User: What surface does this nanobody cover on its target, a chalcone isomerase domain-containing protein from Aquabacterium?
Target sequence: MNRSRLATAALVACLTFTANSALAVREVGAARFEDTHAVAGQNLVLNGAGMRVKMIIKVYAVALYLPRKEATTAGVLAQGGPKRIQIVMLRDVPADKLGESLVDGIKANTTESERGALQARIDELEKAMIALGEARKGAMIQLDYLPGTGTRITLSGRPVMRDVPGEDFYRALLKIWLGDKPADGDLRARMLGAD
Starting nanobody: QVQLQESGGGLVQAGGSLRLSCAASEHISNIEVAGWFRQAPGKEREFVAAIELSGGSTYYADSVKGRFTISRDNAKRTQYLQMSSLKPEDTAVYYCAADVKERRGTAYRDKRYWGQGTQVTVSS

Backbone model:
Amino acid sequence: MNRSRLATAALVACLTFTANSALAVREVGAARFEDTHAVAGQNLVLNGAGMRVKMIIKVYAVALYLPRKEATTAGVLAQGGPKRIQIVMLRDVPADKLGESLVDGIKANTTESERGALQARIDELEKAMIALGEARKGAMIQLDYLPGTGTRITLSGRPVMRDVPGEDFYRALLKIWLGDKPADGDLRARMLGAD
Amino acid sequence: QVQLQESGGGLVQAGGSLRLSCAASEHISNIEVAGWFRQAPGKEREFVAAIELSGGSTYYADSVKGRFTISRDNAKRTQYLQMSSLKPEDTAVYYCAADVKERRGTAYRDKRYWGQGTQVTVSS
Repeated sequence: MNRSRLATAALVACLTFTANSALAVREVGAARFEDTHAVAGQNLVLNGAGMRVKMIIKVYAVALYLPRKEATTAGVLAQGGPKRIQIVMLRDVPADKLGESLVDGIKANTTESERGALQARIDELEKAMIALGEARKGAMIQLDYLPGTGTRITLSGRPVMRDVPGEDFYRALLKIWLGDKPADGDLRARMLGAD
Repeated sequence: QVQLQESGGGLVQAGGSLRLSCAASEHISNIEVAGWFRQAPGKEREFVAAIELSGGSTYYADSVKGRFTISRDNAKRTQYLQMSSLKPEDTAVYYCAADVKERRGTAYRDKRYWGQGTQVTVSS
């Protein structure tokens, strides 16, 4: 009687403790990023997260989610399957300025030939961002690659634009942060898994 | 090549005031944030103050709030640091900084320019 009661109580305590310990998040400034997300029916893992900072101004936090962890840009670009870039705004930013930064990052990290192939889709992105007005502090922007569909962009759960076909477009988006000319080298390293 | 030029540093007694100026070369375009940092001997460079060119929002390190004021004259391409109620622990080399969008071919990227520094010495 005493052994079975002690064993039952210990099991319940262990289950309670392990259930609470299973909820892990990565904190980046005021933003919280879960360890996993389901995208296109597949669980993605948090590859890395960091903060975009201008001087000392915290602009946004961003996390990269992949089917498998990758420590190099080449590895990320070569990995098939769904992907997520999740941005959490840490201050208000006019959406046209955010869109300009995305377009600038694409242009800095692509060849003239690649930009020629992407130009119509880049123009659509910029137009959609202008139409949004403002990205408020706490807003969540998600850039998803959905195999067979393309790129889906949402702002706080609402579509920013229609889905953009072609994995080449999503690779160009990834290079904004992971390319050879990133806006923030520390952020690039953190998204690739550095601490 | 001097892209940012500080002036106004010097020796001052505790409780005194100084005004630092930093002029940006006309060859620097698209400044988004202007700021001041300082470095005391044996310490790492630390943030002092910043101002956003769009909207004019200001930011200060806790150690200088209420004593220092950053401002900018955009027409003169000049930022200022008005320092009041100076203390010996404010003794440092003061650097101005500018975060810009720098043109690279058909695109822009972020870049920070630094001044050469100006010495501020506060005697007790």

Reply: It covers a hydrophobic patch formed by the target's Met55, Ile56 and Ile57, the nearby basic residues Arg52, Lys54 and Arg91, and a helical stretch bearing Glu100, Asp104, Lys107 and Ala108. Numbering is sequential along each chain and follows no antibody scheme. All structures and binding outcomes here are computed, not measured.

User: The starting design is the first baseline. With Asp99Leu + Arg112Ile, is it predicted to become less sticky toward the target?

Reply: No, the prediction is stickier, and this becomes the baseline. Both original CDR3 residues rest against the target's Met55 and hydrogen-bond to its backbone. Those bonds disappear, but Leu99 lies against the target's Lys54 and Met55, Ile112 grazes Met55, and the binder's Phe37 reaches the target's Ile56. Removing charges beside a greasy patch may be what helps, though neither mutation is tested alone.

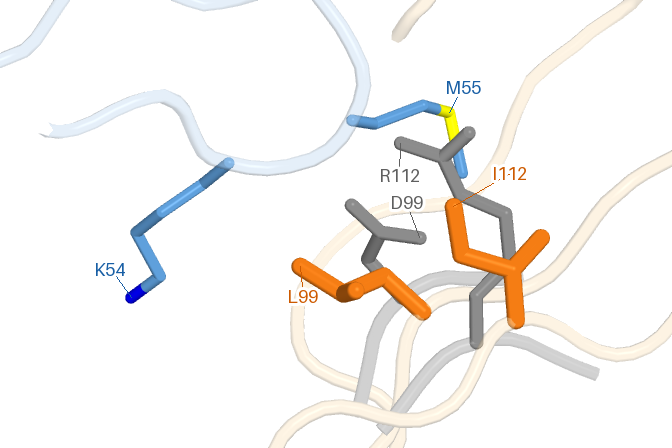
Asp99Leu + Arg112Ile beside the target's Lys54 and Met55, with old side chains gray, new ones orange and target residues blue. Dashes in these pictures mark polar contacts in a single prediction; the text goes by what most predictions agree on, which may be fewer bonds.

User: Is predicted binding worse or better with Glu52Trp + Ala98Pro?

Reply: Much worse, so the baseline stays. In CDR2, Glu52 touches the target's Ile57 and forms a salt bridge with its Arg91. Tryptophan contacts the target's Lys54, Ile57 and Val59 but gives up that bridge. In CDR3, proline loses Ala98's faint contact with the target's Met55. The missing charge pair or a backbone strained by proline could be responsible.

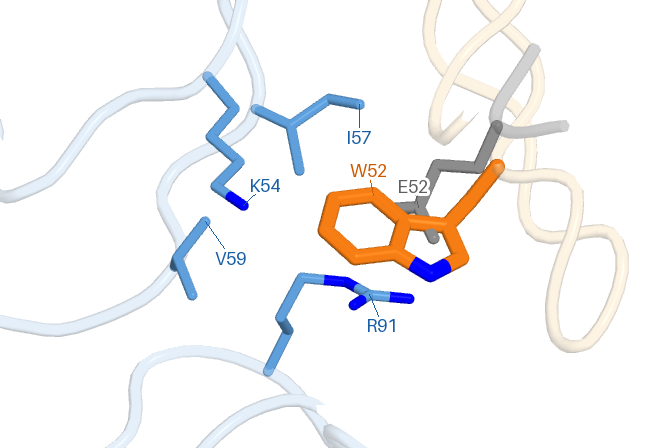
Glu52Trp with the target's Lys54, Ile57, Val59 and Arg91.

User: Is the Val33Phe variant expected to bind worse?

Reply: Yes, far worse, and it is dropped. Phenylalanine at this CDR1 position meets the same target residues as valine, Met55 and Ile57. However, the binder's Phe37 loses the target's Ile56, and its Glu52 loses Ile57. The ring seems too bulky to let its neighbours settle.

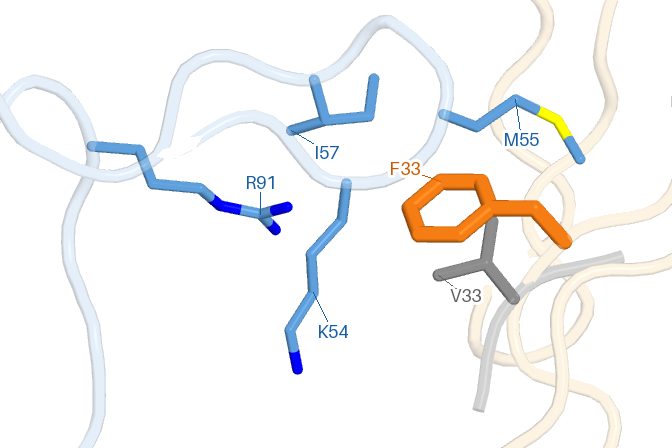
Val33Phe among the target's Lys54, Met55, Ile57 and Arg91.

User: Is Tyr59His + Asp110Asn likely to gain or lose affinity?

Reply: Likely to lose it, so the baseline holds. Tyr59 in CDR2 covers the target's Ile56 and Ile57, while the smaller histidine keeps only Ile57. In CDR3, Asp110 has a salt bridge with the target's Arg52, whereas neutral asparagine just brushes Arg52, Ala183 and Asp184. Each mutation gives something up without a firm replacement, so either could account for the decline.

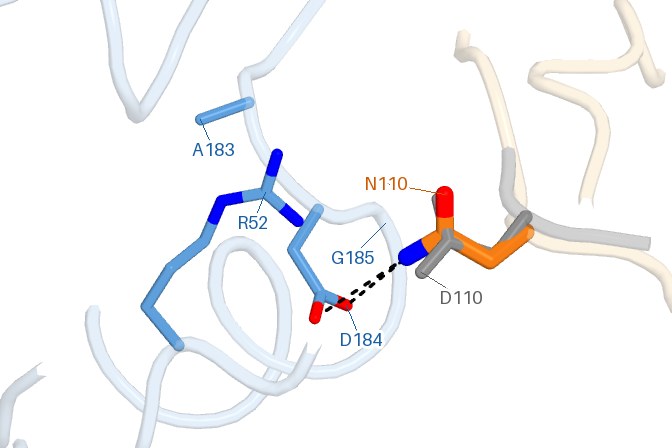
Asp110Asn near the target's Arg52, Ala183 and Asp184, with the old binder overlaid on the new pose.

User: What would you expect Val33Gly + Ala107Tyr to do to binding strength, if anything?

Reply: Probably weaken it severely, and it is not kept. The variant has no reliable modelled placement, so its contacts cannot be read. In the baseline, Val33 sits against the target's Met55 and Ile57, and Ala107 in CDR3 against the target's Ala108. Glycine could leave a hollow, and tyrosine could be too large for alanine's spot.

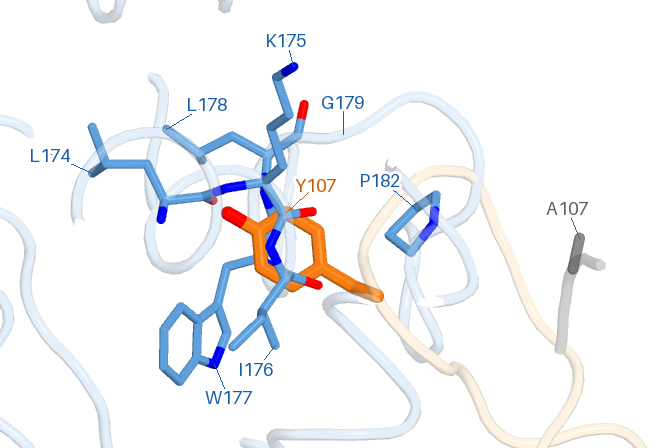
Ala107Tyr with target residues Leu174 to Gly179 and Pro182, the variant superimposed on the earlier pose.

User: With Gly35Thr + Tyr59Leu, does the binder become less sticky in the prediction?

Reply: Yes, much less sticky, leaving the baseline unchanged. Again, no trustworthy complex emerges. Gly35 in CDR1 lies just within reach of the target's Met55, so threonine might crowd it. Leucine might also cover the target's Ile56 and Ile57 less well than Tyr59's broad ring.

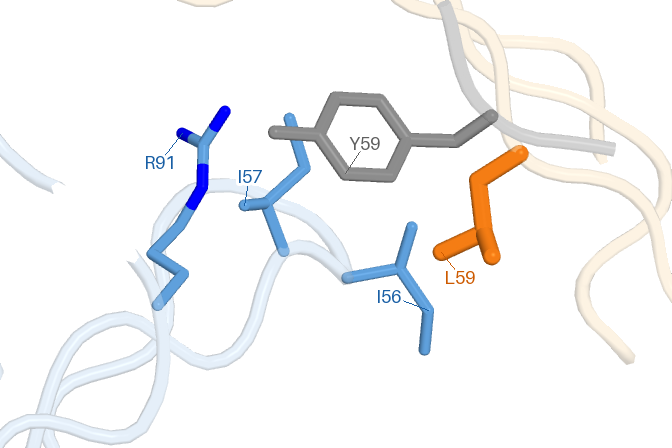
Tyr59Leu beside the target's Ile56, Ile57 and Arg91.

User: Is computed binding worse or better with Ala107Ser + Asp110Ala?

Reply: Worse by a wide margin, so both are discarded. Serine adds a polar group where Ala107 meets the target's Ala108, and alanine cannot reproduce Asp110's salt bridge to the target's Arg52. Those are plausible costs, but the pose is too uncertain to confirm either.

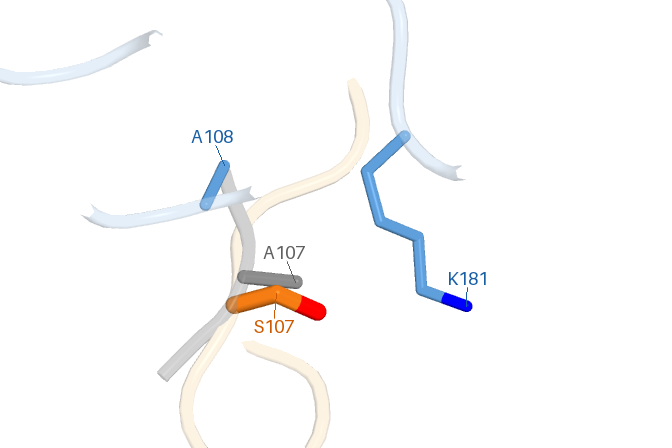
Ala107Ser near the target's Ala108 and Lys181.

User: Is Glu32Met + Asp110Asn predicted to bind worse?

Reply: Yes, far worse, with no dependable pose, and the baseline remains. Glu32 in CDR1 pairs with the target's Lys54, as Asp110 does with its Arg52. Neutralizing both binder acids may leave this basic strand poorly matched.

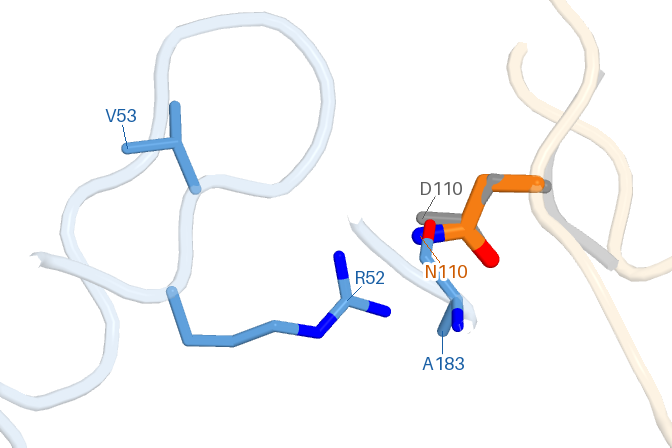
Asp110Asn by the target's Arg52, Val53 and Ala183, with the variant placed on the earlier pose.

User: Assess whether Asp110Tyr is likely to gain or lose affinity.

Reply: Likely to gain, and it becomes the baseline. The salt bridge to the target's Arg52 goes, but the ring lies against Arg52, Lys54 and Ala183. Elsewhere in CDR3, Arg103 gains a salt bridge with the target's Asp104, and Tyr108 gains contact with Asp104 and Gly105. So a negative charge at 110 is dispensable. An aromatic ring can nestle along the long arms of arginine and lysine, which may explain why tyrosine compensates where the smaller asparagine and alanine apparently do not.

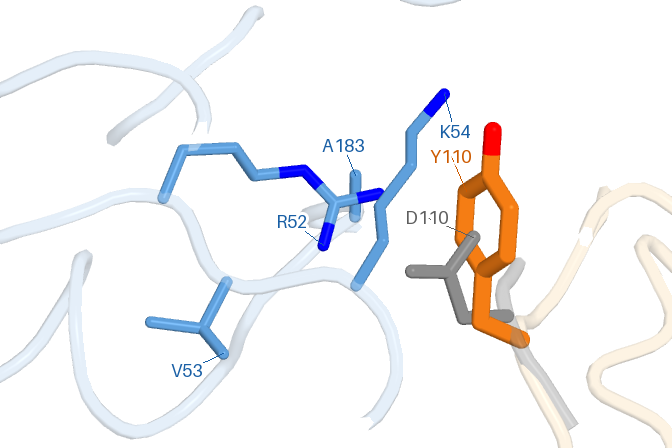
Asp110Tyr with the target's Arg52, Val53, Lys54 and Ala183.

User: What would you expect from Ala107Ser + Tyr110Asp?

Reply: Probably much weaker binding, so the baseline keeps Ala107 and Tyr110. Serine sits against the target's Ala108, which alanine now only skims, along with Lys181. Aspartate restores the bridge to the target's Arg52, but the ring's contacts vanish, as do those just gained by the binder's Arg103 and Tyr108. Undoing the previous step probably explains some of the loss, and serine's share is unclear.

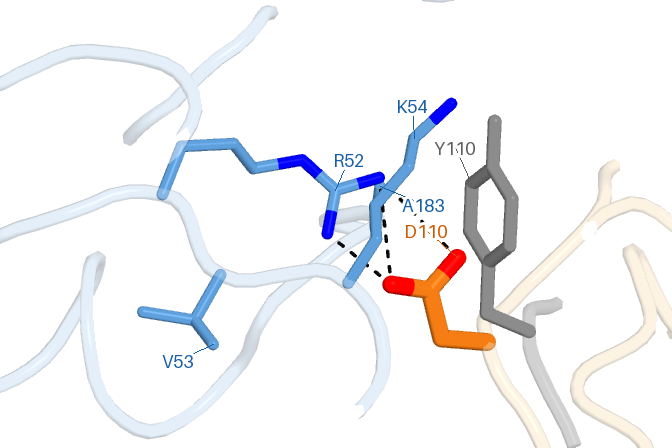
Tyr110Asp with the target's Arg52, Val53, Lys54 and Ala183.

User: With Thr106Val + Tyr108Arg, is the binder modelled as less sticky?

Reply: No, as stickier, and this is the new baseline. Both positions are in CDR3. Thr106 touches the target's Arg115, whereas valine meets its Lys107. Tyr108 rests on the target's Asp104, Gly105, Ala108 and Ala183. Arginine instead forms salt bridges with Glu100 and Asp104, plus a backbone hydrogen bond to Asp104.

The binder's Lys101 also gains a bridge to the target's Glu100, and its Ala107 settles against Asp104 and Lys107, although Arg103 loses its bridge and Tyr110 leaves Ala183. A positive charge facing this acidic helix is an appealing explanation, but valine may contribute too.

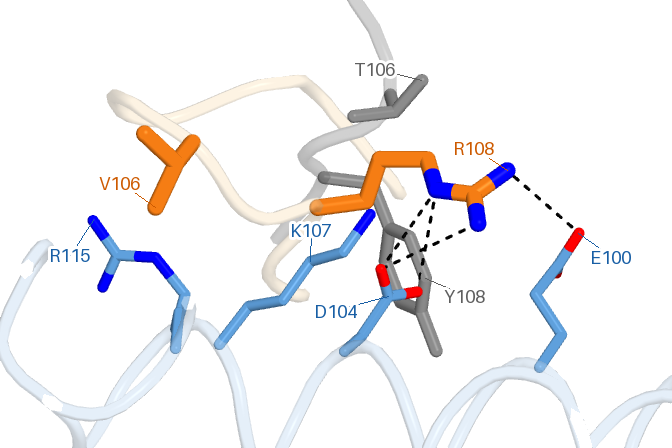
Thr106Val + Tyr108Arg near the target's Glu100, Asp104, Lys107 and Arg115, with the old binder overlaid on the new pose.

User: Is predicted binding worse or better with Val33Ile + Lys111Thr?

Reply: Neither; it is about unchanged, so the baseline stands. Isoleucine keeps valine's contacts with the target's Met55 and Ile57 and adds Lys54. Position 111 in CDR3 has no lasting target contact with either side chain. One extra carbon at 33 appears to be tolerated, without evident benefit.

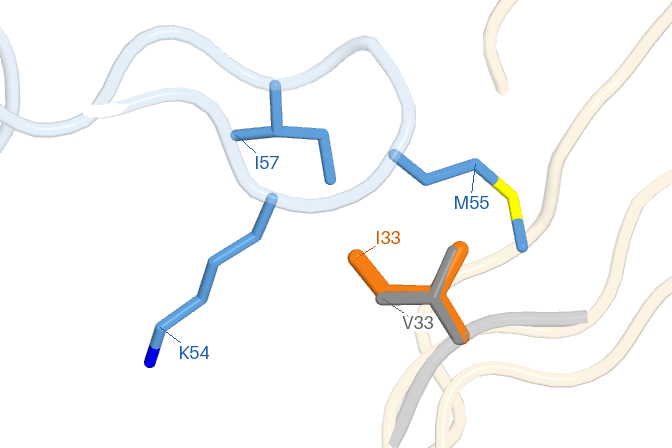
Val33Ile beside the target's Lys54, Met55 and Ile57.

User: Is the Asn30His variant expected to bind worse?

Reply: No, about equally, and it is not carried forward. Neither side chain at this CDR1 position consistently reaches the target, which probably explains the indifference.

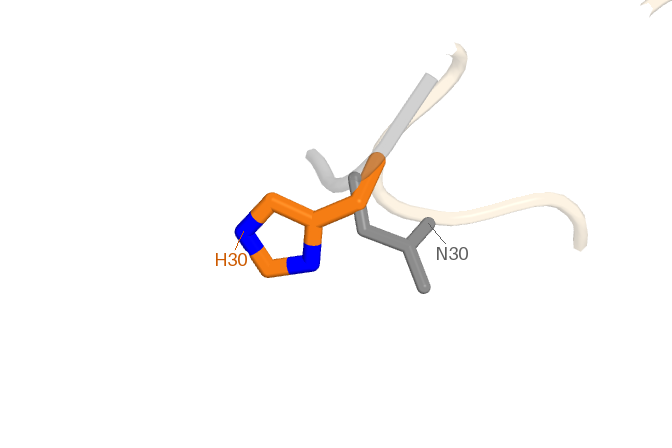
Asn30His, with no target residue near enough to show.

User: Is Lys101Arg likely to gain or lose affinity?

Reply: Likely neither, so Lys101 stays. Both side chains in this CDR3 position form salt bridges with the target's Glu100 and Asp104, although the binder's Arg108 fits less closely against Glu100 in the variant. Either positive residue seems to serve.

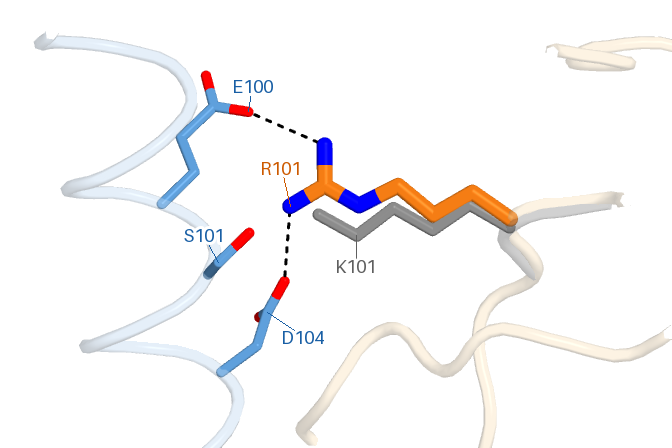
Lys101Arg with the target's Glu100, Ser101 and Asp104.

User: What would you expect Val33Trp to do to binding?

Reply: Probably weaken it greatly, and it is set aside. Valine fits against the target's Met55 and Ile57, while the tryptophan variant cannot be placed with confidence. Together with phenylalanine and isoleucine, this suggests room for a compact aliphatic side chain but not an aromatic ring.

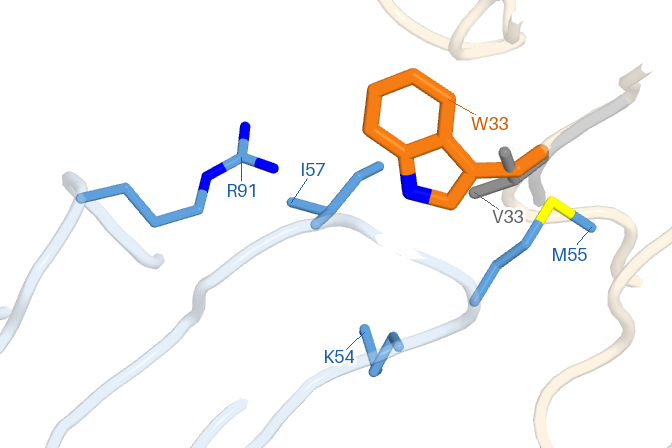
Val33Trp among the target's Lys54, Met55, Ile57 and Arg91, with the variant superimposed on the earlier pose.

User: Which design comes out best, and what does this target want?

Reply: The best carries Asp99Leu + Thr106Val + Tyr108Arg + Asp110Tyr + Arg112Ile. It is predicted to bind far better than the start, with a confidently modelled interface.
Final nanobody: QVQLQESGGGLVQAGGSLRLSCAASEHISNIEVAGWFRQAPGKEREFVAAIELSGGSTYYADSVKGRFTISRDNAKRTQYLQMSSLKPEDTAVYYCAALVKERRGVARRYKIYWGQGTQVTVSS

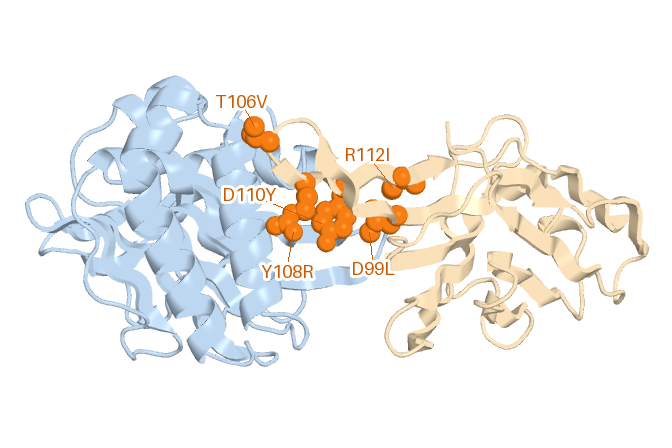
The final complex, with the target pale blue, the binder pale orange and side chains that differ from the start as orange spheres.

The predictions favor a snug, largely hydrophobic cover for the target's Met55, Ile56 and Ile57, supplied by the binder's Val33, Phe37, Phe47, Ala50, Tyr59 and Ile112. Along the target's basic residues, they favor keeping the binder's Glu32 opposite Lys54 and Glu52 opposite Arg91. Leu99 and Tyr110 also lie against Lys54, and the tyrosine hydrogen-bonds to it in the final model.

At the helix, they favor positive side chains at binder positions 101 and 108 facing the target's Glu100 and Asp104, with compact Val106 and Ala107 against its Lys107. The binder's Arg109 adds contact with the target's Lys181 and the backbone of Pro182.

The clearest thing to avoid is an aromatic ring at binder position 33. The predictions also caution against removing the acids at 32 and 52, shrinking Tyr59, enlarging Gly35 or Ala107, or putting a small neutral residue at 110, though that evidence comes only from paired mutations.